The target is aminoglycoside phosphotransferase from Mycobacterium: MGVLERADDLAVRVFWFLGDHWLGHRSPTDEEVGELRAAAFQFSEEEAHGYDPLVARACDMATAVLELLSPLRTPDSVAKLKDASDAYQQARLR

Starting antibody Fv, with its heavy (H:) and light (L:) chains each numbered sequentially: VH: QVKLVQSGAEVKKPGASVKVSCKASGYPFIRFAMAWVRQAPGQGLEWIGEILLKNFETNYAQKFQGRATMTADTSTSTVYMELSSLRSEDTAVYYCARSVTLNTPFDVWGQGTTVTVSS VL: DIQMTQSPSSLSASVGDRVTITCQASQDIRLQLNWYQQKPGKAPKLLIYYANNLQSGVPSRFSGSGSGTDYTFTISSLQPEDIATYYCQQVHSTPITFGGGTKVEIK

Co-folded model of the target and the binder:
């Protein structure tokens, strides 16, 4: 699976997590949280040296996931994740 | 090839200070955090603290608060850890380790720097 | 602070044996548990992150499991190159803390 396919996969995971969690008012399970956390970490460490602007936005999205799911969490962490996801998706369009 | 290269071995007297460097290469330095971990001879691993390189936010273990200072030079992609008021129990190998952000796994480690504190 | 109690402190096993190491956290760490391998004179190496995810390039004989406070690291078939000390680490809260280590030797 290429880097953009993995970035798209992460974006899809973030999209459903935000939709299920915030729009659907359903609390995620520890397993769902763990799967998202692992995907974000893996993407970030594997793409650490990339200079592609689209990959960089995906890395920003991955970091926002890790911050939301960590002691770094702040009241605006969800909004930061949504903004990073939107920025990636917008850059990905044509 | 992500790589962390640390400064060489140090021998110090009690009461002195030591400053260990960790030069990073092969990745966008400011996007990541750096942790410092030490290991006394024959002992386990002890976290000293972390620095987030995008804004230089630091966290120290309470036992090192006031003695350890982490700084960075983004122009050389180098992190420093200074430990003051050295005691014999500070004798250890000091490692830097990369993490994606604070409180994430340490995926790349430096080779270690031996610091010996002897009277 | 979260204490990590790792056991055993050492073990000796034959090539091909299944090896199991446990790590108990003093409070729920919600899968935020990592495992490292350290060979003599070398820096630690990340093997497993977030309880059960295998780091890239790490052989599949290594695995992790567990939840809550109780975590397990398994080598399914011990190899000579697996002689090392293994450490668990929690990243759930600061200070980040490690288990005391498990020294693994070949009989």
């Amino acid at each position: 699976m290429g880097v953009l396919e993995r970035a798209d996969d992460l974006a899809v995971r973030v999209f459903w997590f935000l939709g299920d969690h915030w729009l659907g008012h359903r609390s995620p399970t520890d397993e769902e949280v763990g799967e998202l956390r692992a995907a974000a970490f893996q993407f970030s460490e594997e793409e650490a040296h990339g200079y592609d602007p689209l990959v960089a936005r995906a890395c920003d999205m991955a970091t926002a996931v890790l911050e939301l799911l960590s002691p770094l969490r702040t009241p605006d962490s969800v909004a930061k994740l949504k903004d990073a996801s939107d920025a990636y998706q917008q850059a990905r369009l044509r | 090839q992500v790589k962390l290269v640390q400064s060489g071995a140090e021998v110090k007297k009690p009461g002195a200070s030591v400053k260990v460097s960790c030069k990073a290469s092969g990745y966008p330095f400011i996007r990541f955090a750096m942790a410092w971990v030490r290991q006394a001879p024959g002992q386990g691993l002890e976290w000293i603290g972390e620095i987030l390189l995008k804004n230089f936010e630091t966290n120290y273990a309470q036992k090192f608060q006031g003695r350890a200072t982490m700084t960075a030079d983004t122009s050389t992609s180098t992190v420093y850890m200074e430990l003051s008021s050295l005691r014999s129990e500070d004798t250890a190998v000091y490692y830097c380790a990369r993490s994606v952000t604070l409180n994430t796994p340490f995926d790349v480690w430096g080779q270690g720097t031996t610091v010996t504190v002897s009277s | 602070d979260i204490q990590m109690t790792q056991s055993p402190s050492s073990l000796s096993a034959s090539v091909g044996d299944r090896v199991t190491i446990t790590c108990q956290a003093s409070q729920d760490i919600r899968l935020q548990l990592n495992w490292y391998q350290q060979k003599p004179g070398k820096a630690p190496k990340l093997l497993i992150y977030y309880a059960n995810n295998l780091q890239s390039g790490v052989p599949s004989r290594f695995s992790g499991s567990g939840s809550g406070t109780d975590y397990t690291f398994t080598i399914s078939s011990l190899q000579p190159e697996d002689i090392a000390t293994y450490y668990c680490q929690q990243v759930h809260s600061t200070p980040i803390t490690f288990g005391g280590g498990t020294k693994v030797e070949i009989k």

All structures and binding effects described here are computed, not measured.

What happens when H:N103R + L:R30Q changes CDR-H3 and CDR-L1 of the starting design?

Result: A predicted loss. The arginine keeps the contact with target P71 and reaches L72, but L:Q30 trades a salt bridge to target D30 for a backbone hydrogen bond to R37. L:L46 also leaves target F41. The lost charge pair may outweigh the added packing, and the starting design stays.

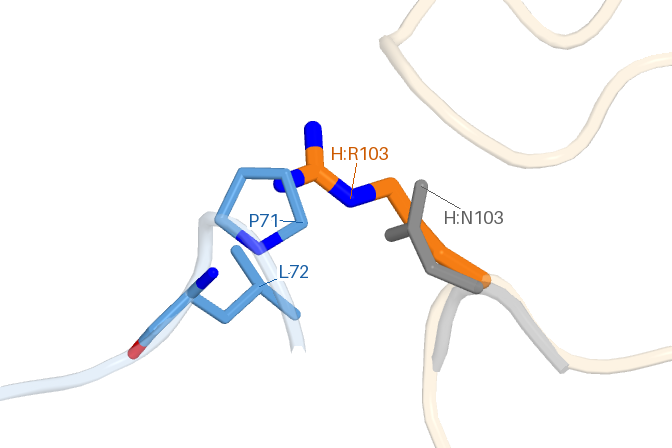
H:N103R is shown with the old side chain in gray, the new one in orange, and target P71 and L72 in blue. In every panel, a dashed line is a polar contact in that particular model; a bond that most other predictions lack is treated as absent in the text.

How does H:Y27R + H:R31L, a double mutation in CDR-H1, fare?

Result: It is predicted to be very harmful. H:R27 packs and hydrogen-bonds with target Y51, whereas the tyrosine only grazed A48 and H49. However, leucine cannot replace the salt bridge from H:R31 to target D60, and H:P28 comes away from target A48. The new contact apparently cannot repay these losses.

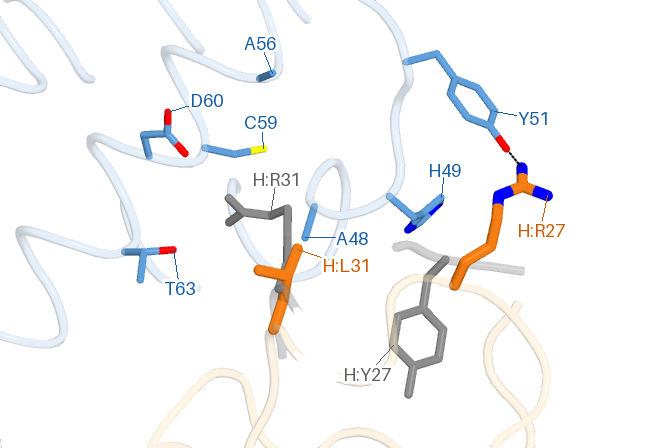
H:Y27R + H:R31L is shown with target residues including A48, H49, Y51 and D60.

What follows from H:Y27F + H:L102I, in CDR-H1 and CDR-H3?

Result: The pair is predicted to be harmless, but brings no gain and is not kept. H:F27 remains at the fringe, brushing target H49. Isoleucine preserves the hydrophobic contact with target L72 and adds P71. Both mutations conserve the side chain's character, which probably explains why so little changes.

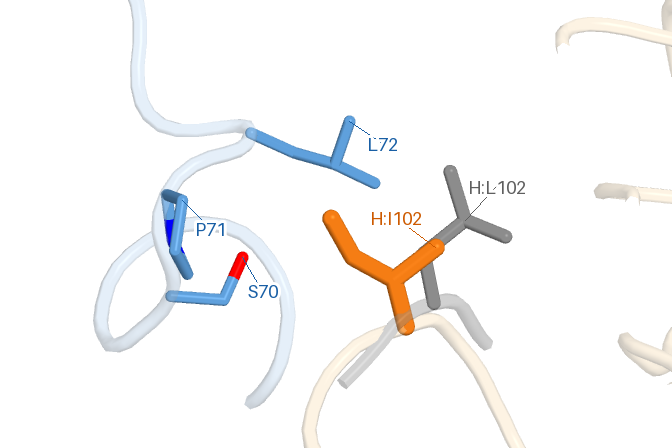
H:L102I appears beside target S70, P71 and L72.

What do leucines in CDR-H2 and CDR-H3 do in H:K54L + H:V100L?

Result: They bring a large predicted loss. H:L100 lies against target F41, S44 and L66 just as valine did, while H:L54 gives up the salt bridge to target E67 and finds no lasting partner. The missing charge is the likelier cause, though crowding by H:L100 cannot be excluded.

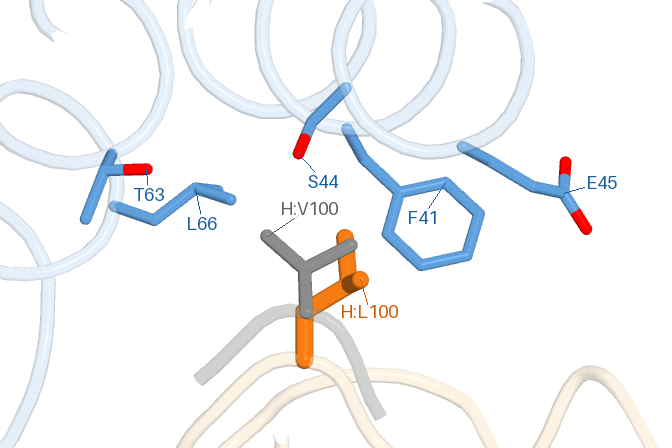
H:V100L is drawn among target F41, S44, E45, T63 and L66.

How does the design respond to H:P105A + L:Y49F, in CDR-H3 and the light framework?

Result: This mutant is predicted to be harmful. H:A105 still meets target F41, and L:F49 still covers target A38 and F41, so the contacts do not explain the outcome. One possibility is that proline's rigid ring helps hold CDR-H3 in shape.

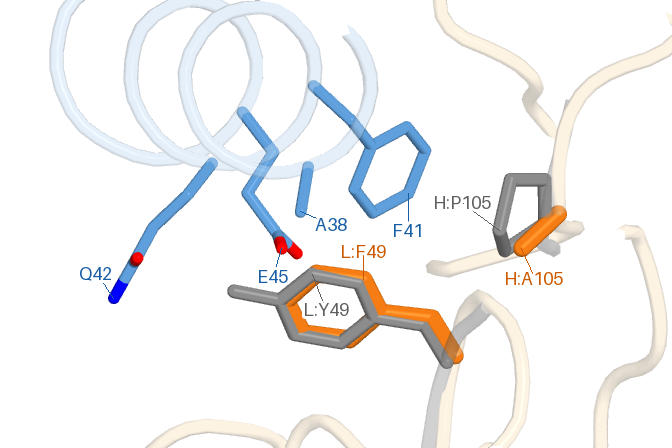
L:Y49F + H:P105A is shown with target A38, F41, Q42 and E45.

What is the effect of H:P28F + L:V91D, in CDR-H1 and CDR-L3?

Result: A predicted gain makes this the best design so far. Proline simply rested against target A48, whereas H:F28 forms a backbone-to-backbone hydrogen bond with it and packs against target Y51. Unlike proline, phenylalanine has a backbone NH to donate, and its ring suits an aromatic neighbour. Neither L:V91 nor L:D91 steadily touches the target, but an indirect contribution remains possible.

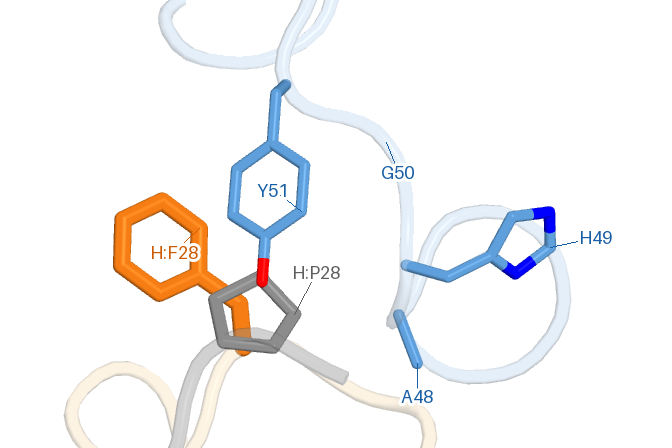
H:P28F is drawn alongside target A48, H49, G50 and Y51.

With those mutations carried forward, what does H:F32I + H:T101S do in CDR-H1 and CDR-H3?

Result: The predicted loss is large. Isoleucine loses the ring's contact with target A48. Serine stays against target L66 but gives up threonine's packing and hydrogen bond with E67. The backbone bond from H:F28 to target A48 and the contact of H:V100 with target L66 also disappear, suggesting that both loops sit less snugly.

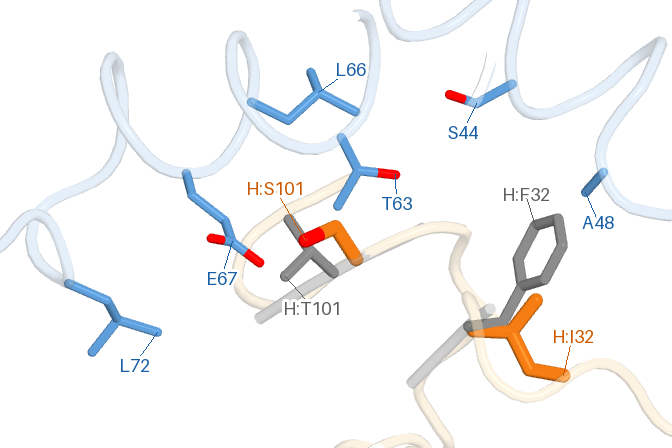
H:T101S + H:F32I is shown with target residues including A48, L66 and E67.

How does H:N103Y + L:R30K, in CDR-H3 and CDR-L1, compare with the best design so far?

Result: Predicted binding is about unchanged, and the mutant is set aside. Tyrosine spreads from target P71 onto S70 and L72. Lysine loses arginine's packing against target D30 but retains the salt bridge. Together with the first mutant, this suggests that a positive charge at L:30 matters more than extra reach at H:103.

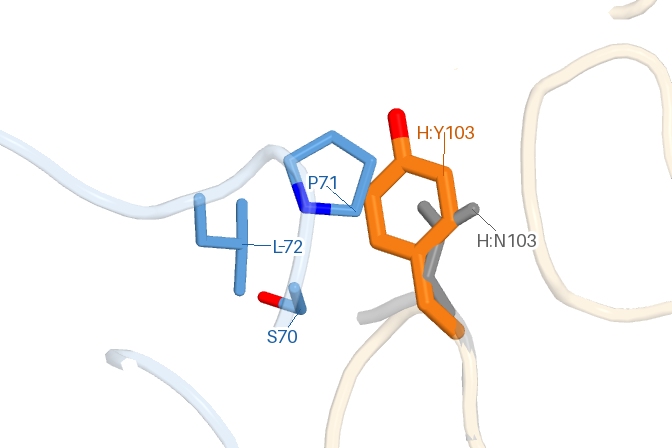
H:N103Y appears with target S70, P71 and L72.

What comes of exchanging residue types between CDR-H1 and CDR-H3 with H:F32L + H:L102F?

Result: The exchange is predicted to be helpful, and both mutations are carried forward. H:L32 keeps the contact with target A48, and H:F102 offers target L72 a broader hydrophobic face. Nearby, H:Y27 gains packing with target H49, and H:F28 with H49 and G50. Either mutation could be responsible.

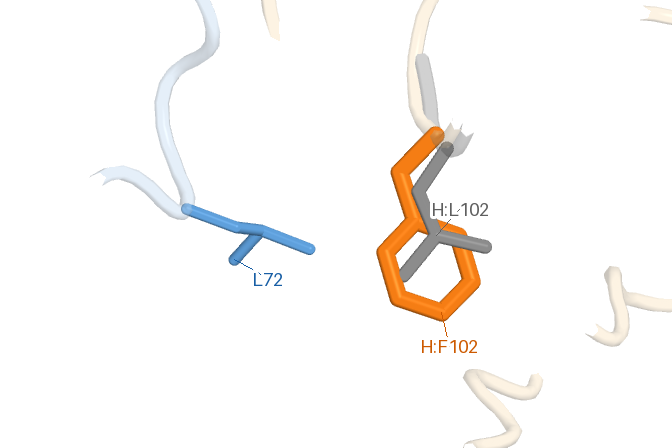
H:L102F is shown next to target L72.

What if H:L32F + H:D107Y puts aromatic rings in CDR-H1 and at the base of CDR-H3?

Result: The prediction is neutral, so the best design so far stands. Tyrosine packs against target E45 without aspartate's like charge, and H:R98 gains a salt bridge to that glutamate. H:F32 still touches target A48, but CDR-H1 loses packing with H49 and a hydrogen bond to the A48 backbone. These effects may cancel.

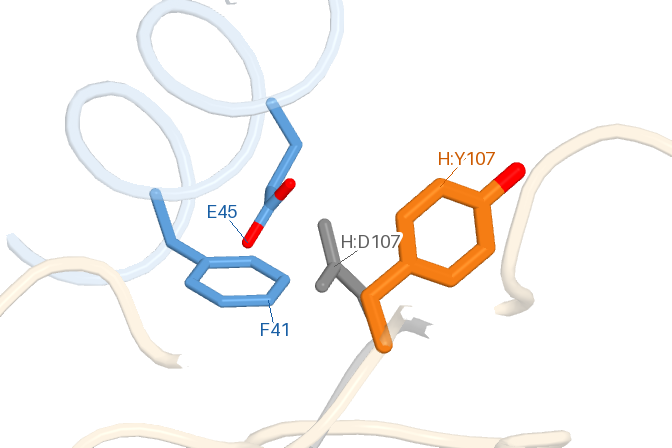
H:D107Y is drawn with target F41 and E45.

How does H:L32G + H:P105E, in the same two loops, turn out?

Result: It gives a large predicted loss. The antibody cannot be placed reliably on the target, so its new contacts are unknown. Glycine removes the side chain that met target A48, and glutamate puts a charge where proline lay against hydrophobic target F41. Either could plausibly disrupt the fit.

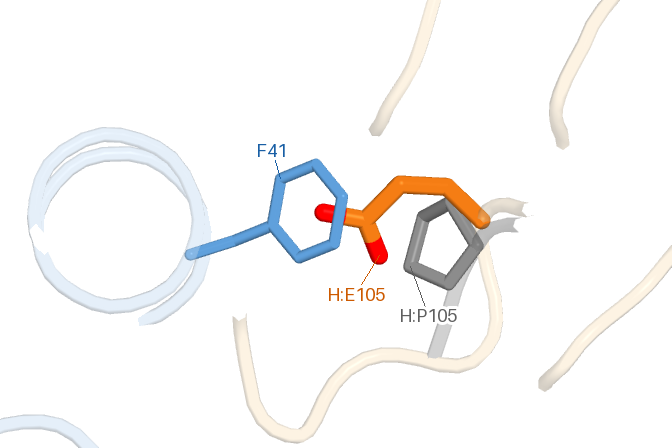
H:P105E is shown near target F41, with the mutant laid onto the earlier design's pose.

What does L:L31G + L:Q32E do within CDR-L1?

Result: The pair is predicted to be harmful. Glutamate keeps glutamine's packing against target R37 and adds a salt bridge. However, glycine loses leucine's contact with target D30, and L:R30 stops packing there too. A more flexible, less closely packed loop may cost more than the charge pair returns.

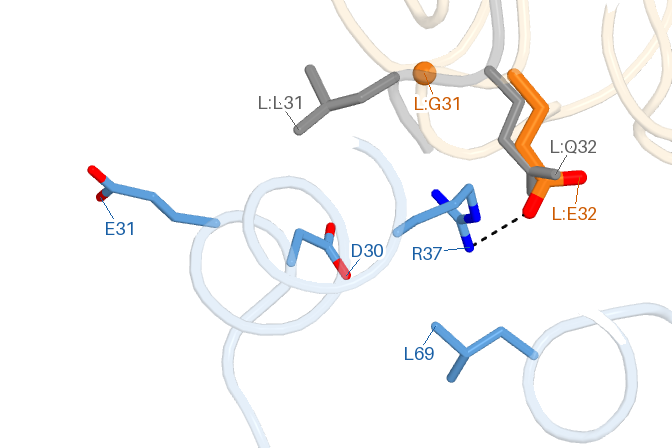
L:Q32E + L:L31G appears with target D30, E31, R37 and L69.

What is the outcome of H:F28P + L:Q55H, in CDR-H1 and CDR-L2?

Result: A predicted loss. Histidine preserves the hydrogen bond to target E45. Proline touches target A48, H49 and Y51 but lacks phenylalanine's backbone bond to A48, and H:R31 loses its bond to the target E47 backbone. Weaker backbone pairing by CDR-H1 is a likely explanation.

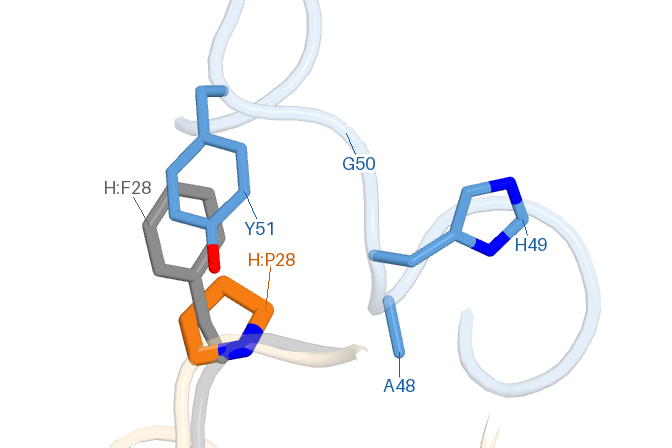
H:F28P is shown beside target A48, H49, G50 and Y51.

How does the CDR-H3 mutant H:F102S + H:P105I perform?

Result: It is predicted to be very harmful, and no dependable binding arrangement emerges. Serine removes the ring that covered target L72, while isoleucine replaces the proline beside target F41. Lost hydrophobic surface or an altered loop shape could be responsible, but there are no reliable contacts to decide between them.

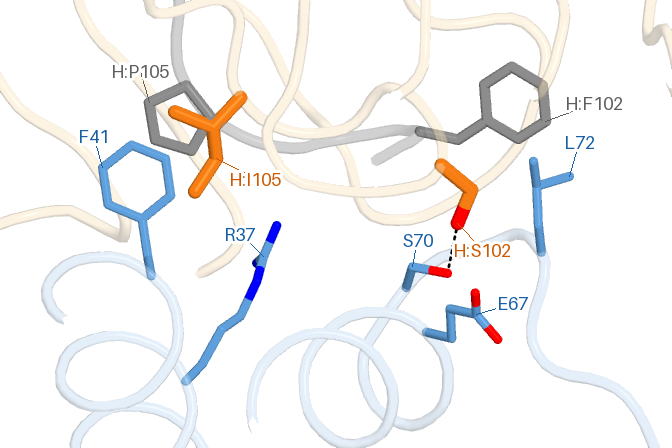
H:F102S + H:P105I is drawn with target residues including F41, S70 and L72.

Where does H:L32F + L:P95S, in CDR-H1 and CDR-L3, lead?

Result: To a predicted gain, and the mutant becomes the best design so far. H:F32 meets target A48 as leucine did, though its neighbours lose some contacts. Like the proline before it, L:S95 has no steady target partner, yet L:T94 now reaches target P71 and L72, and L:L31 reaches target E31. Serine may let CDR-L3 settle closer, although its effect is not isolated.

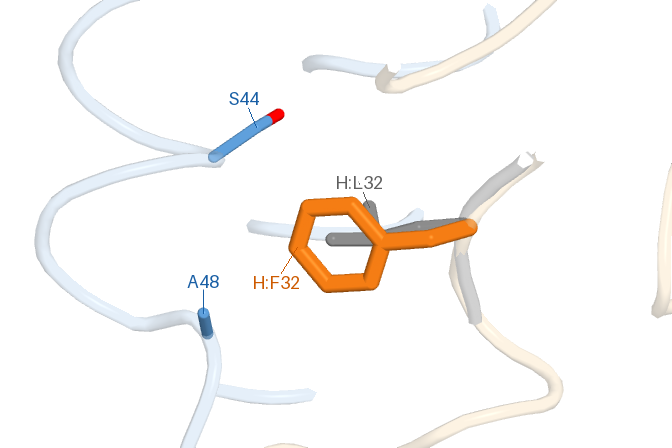
H:L32F appears with target S44 and A48.

What happens on adding H:P105G + L:R30K, in CDR-H3 and CDR-L1?

Result: A large predicted loss follows. Glycine only skims target F41, and lysine touches target D30 without arginine's salt bridge. H:R31 also loses a bond to the target G50 backbone, and H:N59 leaves target L72. Because L:R30K was tolerated in an earlier pairing, suspicion falls mainly on losing proline's packing and rigidity.

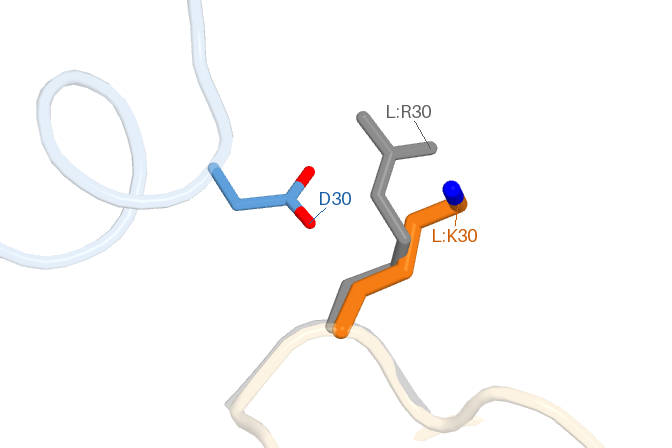
L:R30K is shown with target D30.

What does H:F28P + L:L31G do in CDR-H1 and CDR-L1?

Result: The combination is predicted to be harmful and is not kept. Proline rests against target A48 and H49, giving up the A48 backbone bond and the packing with G50 and Y51. H:R31 loses its bonds to the target backbone at E47 and G50, and L:G31 no longer reaches target D30 or E31. Both loops probably contribute.

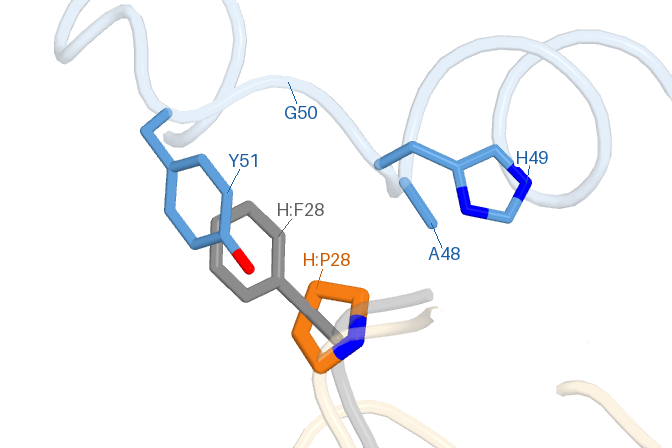
H:F28P is drawn with target A48, H49, G50 and Y51.

The best design overall carries H:P28F + H:L102F + L:V91D + L:P95S, with H:F32 restored, and shows a large predicted gain over the start: VH: QVKLVQSGAEVKKPGASVKVSCKASGYFFIRFAMAWVRQAPGQGLEWIGEILLKNFETNYAQKFQGRATMTADTSTSTVYMELSSLRSEDTAVYYCARSVTFNTPFDVWGQGTTVTVSS VL: DIQMTQSPSSLSASVGDRVTITCQASQDIRLQLNWYQQKPGKAPKLLIYYANNLQSGVPSRFSGSGSGTDYTFTISSLQPEDIATYYCQQDHSTSITFGGGTKVEIK

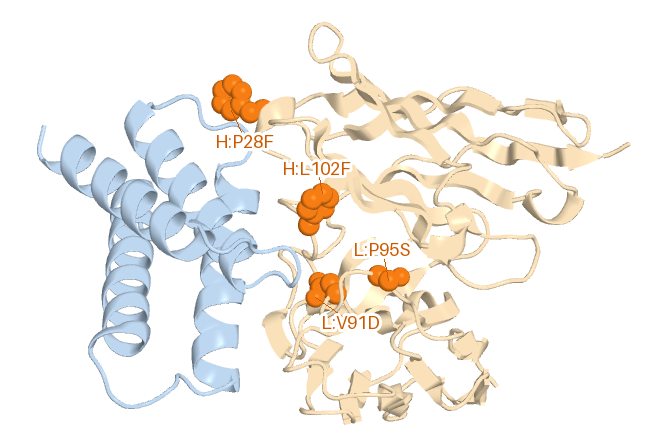
The final complex shows the target in pale blue and the antibody in pale orange, with side chains that differ from the start as orange spheres.

Against this target, the predictions favor a largely hydrophobic centre on F41 and L66. H:V100 and H:T104 touch both, while H:P105, L:L46, L:Y49 and L:Y50 gather around F41. On one flank they favor an aromatic residue at H:28 that can bond to the target A48 backbone and pack against Y51, supported by phenylalanine or leucine at H:32. At target P71 and L72, they favor a large hydrophobic side chain at H:102, with H:N103 and L:T94 close by.

Around the rim, the favored designs keep the positive L:R30 and H:K54 opposite target D30 and E67. They also keep H:R31 against the target backbone, H:T101 against target L66 and E67, and a hydrogen-bonding residue at L:55 for target E45.

The predictions argue against replacing H:P105, removing those positive charges, or trimming contact residues to glycine or serine, although every such lesson rests on paired mutations. An extra contact or salt bridge tends to bring no predicted benefit when established packing or hydrogen bonds are lost along with it.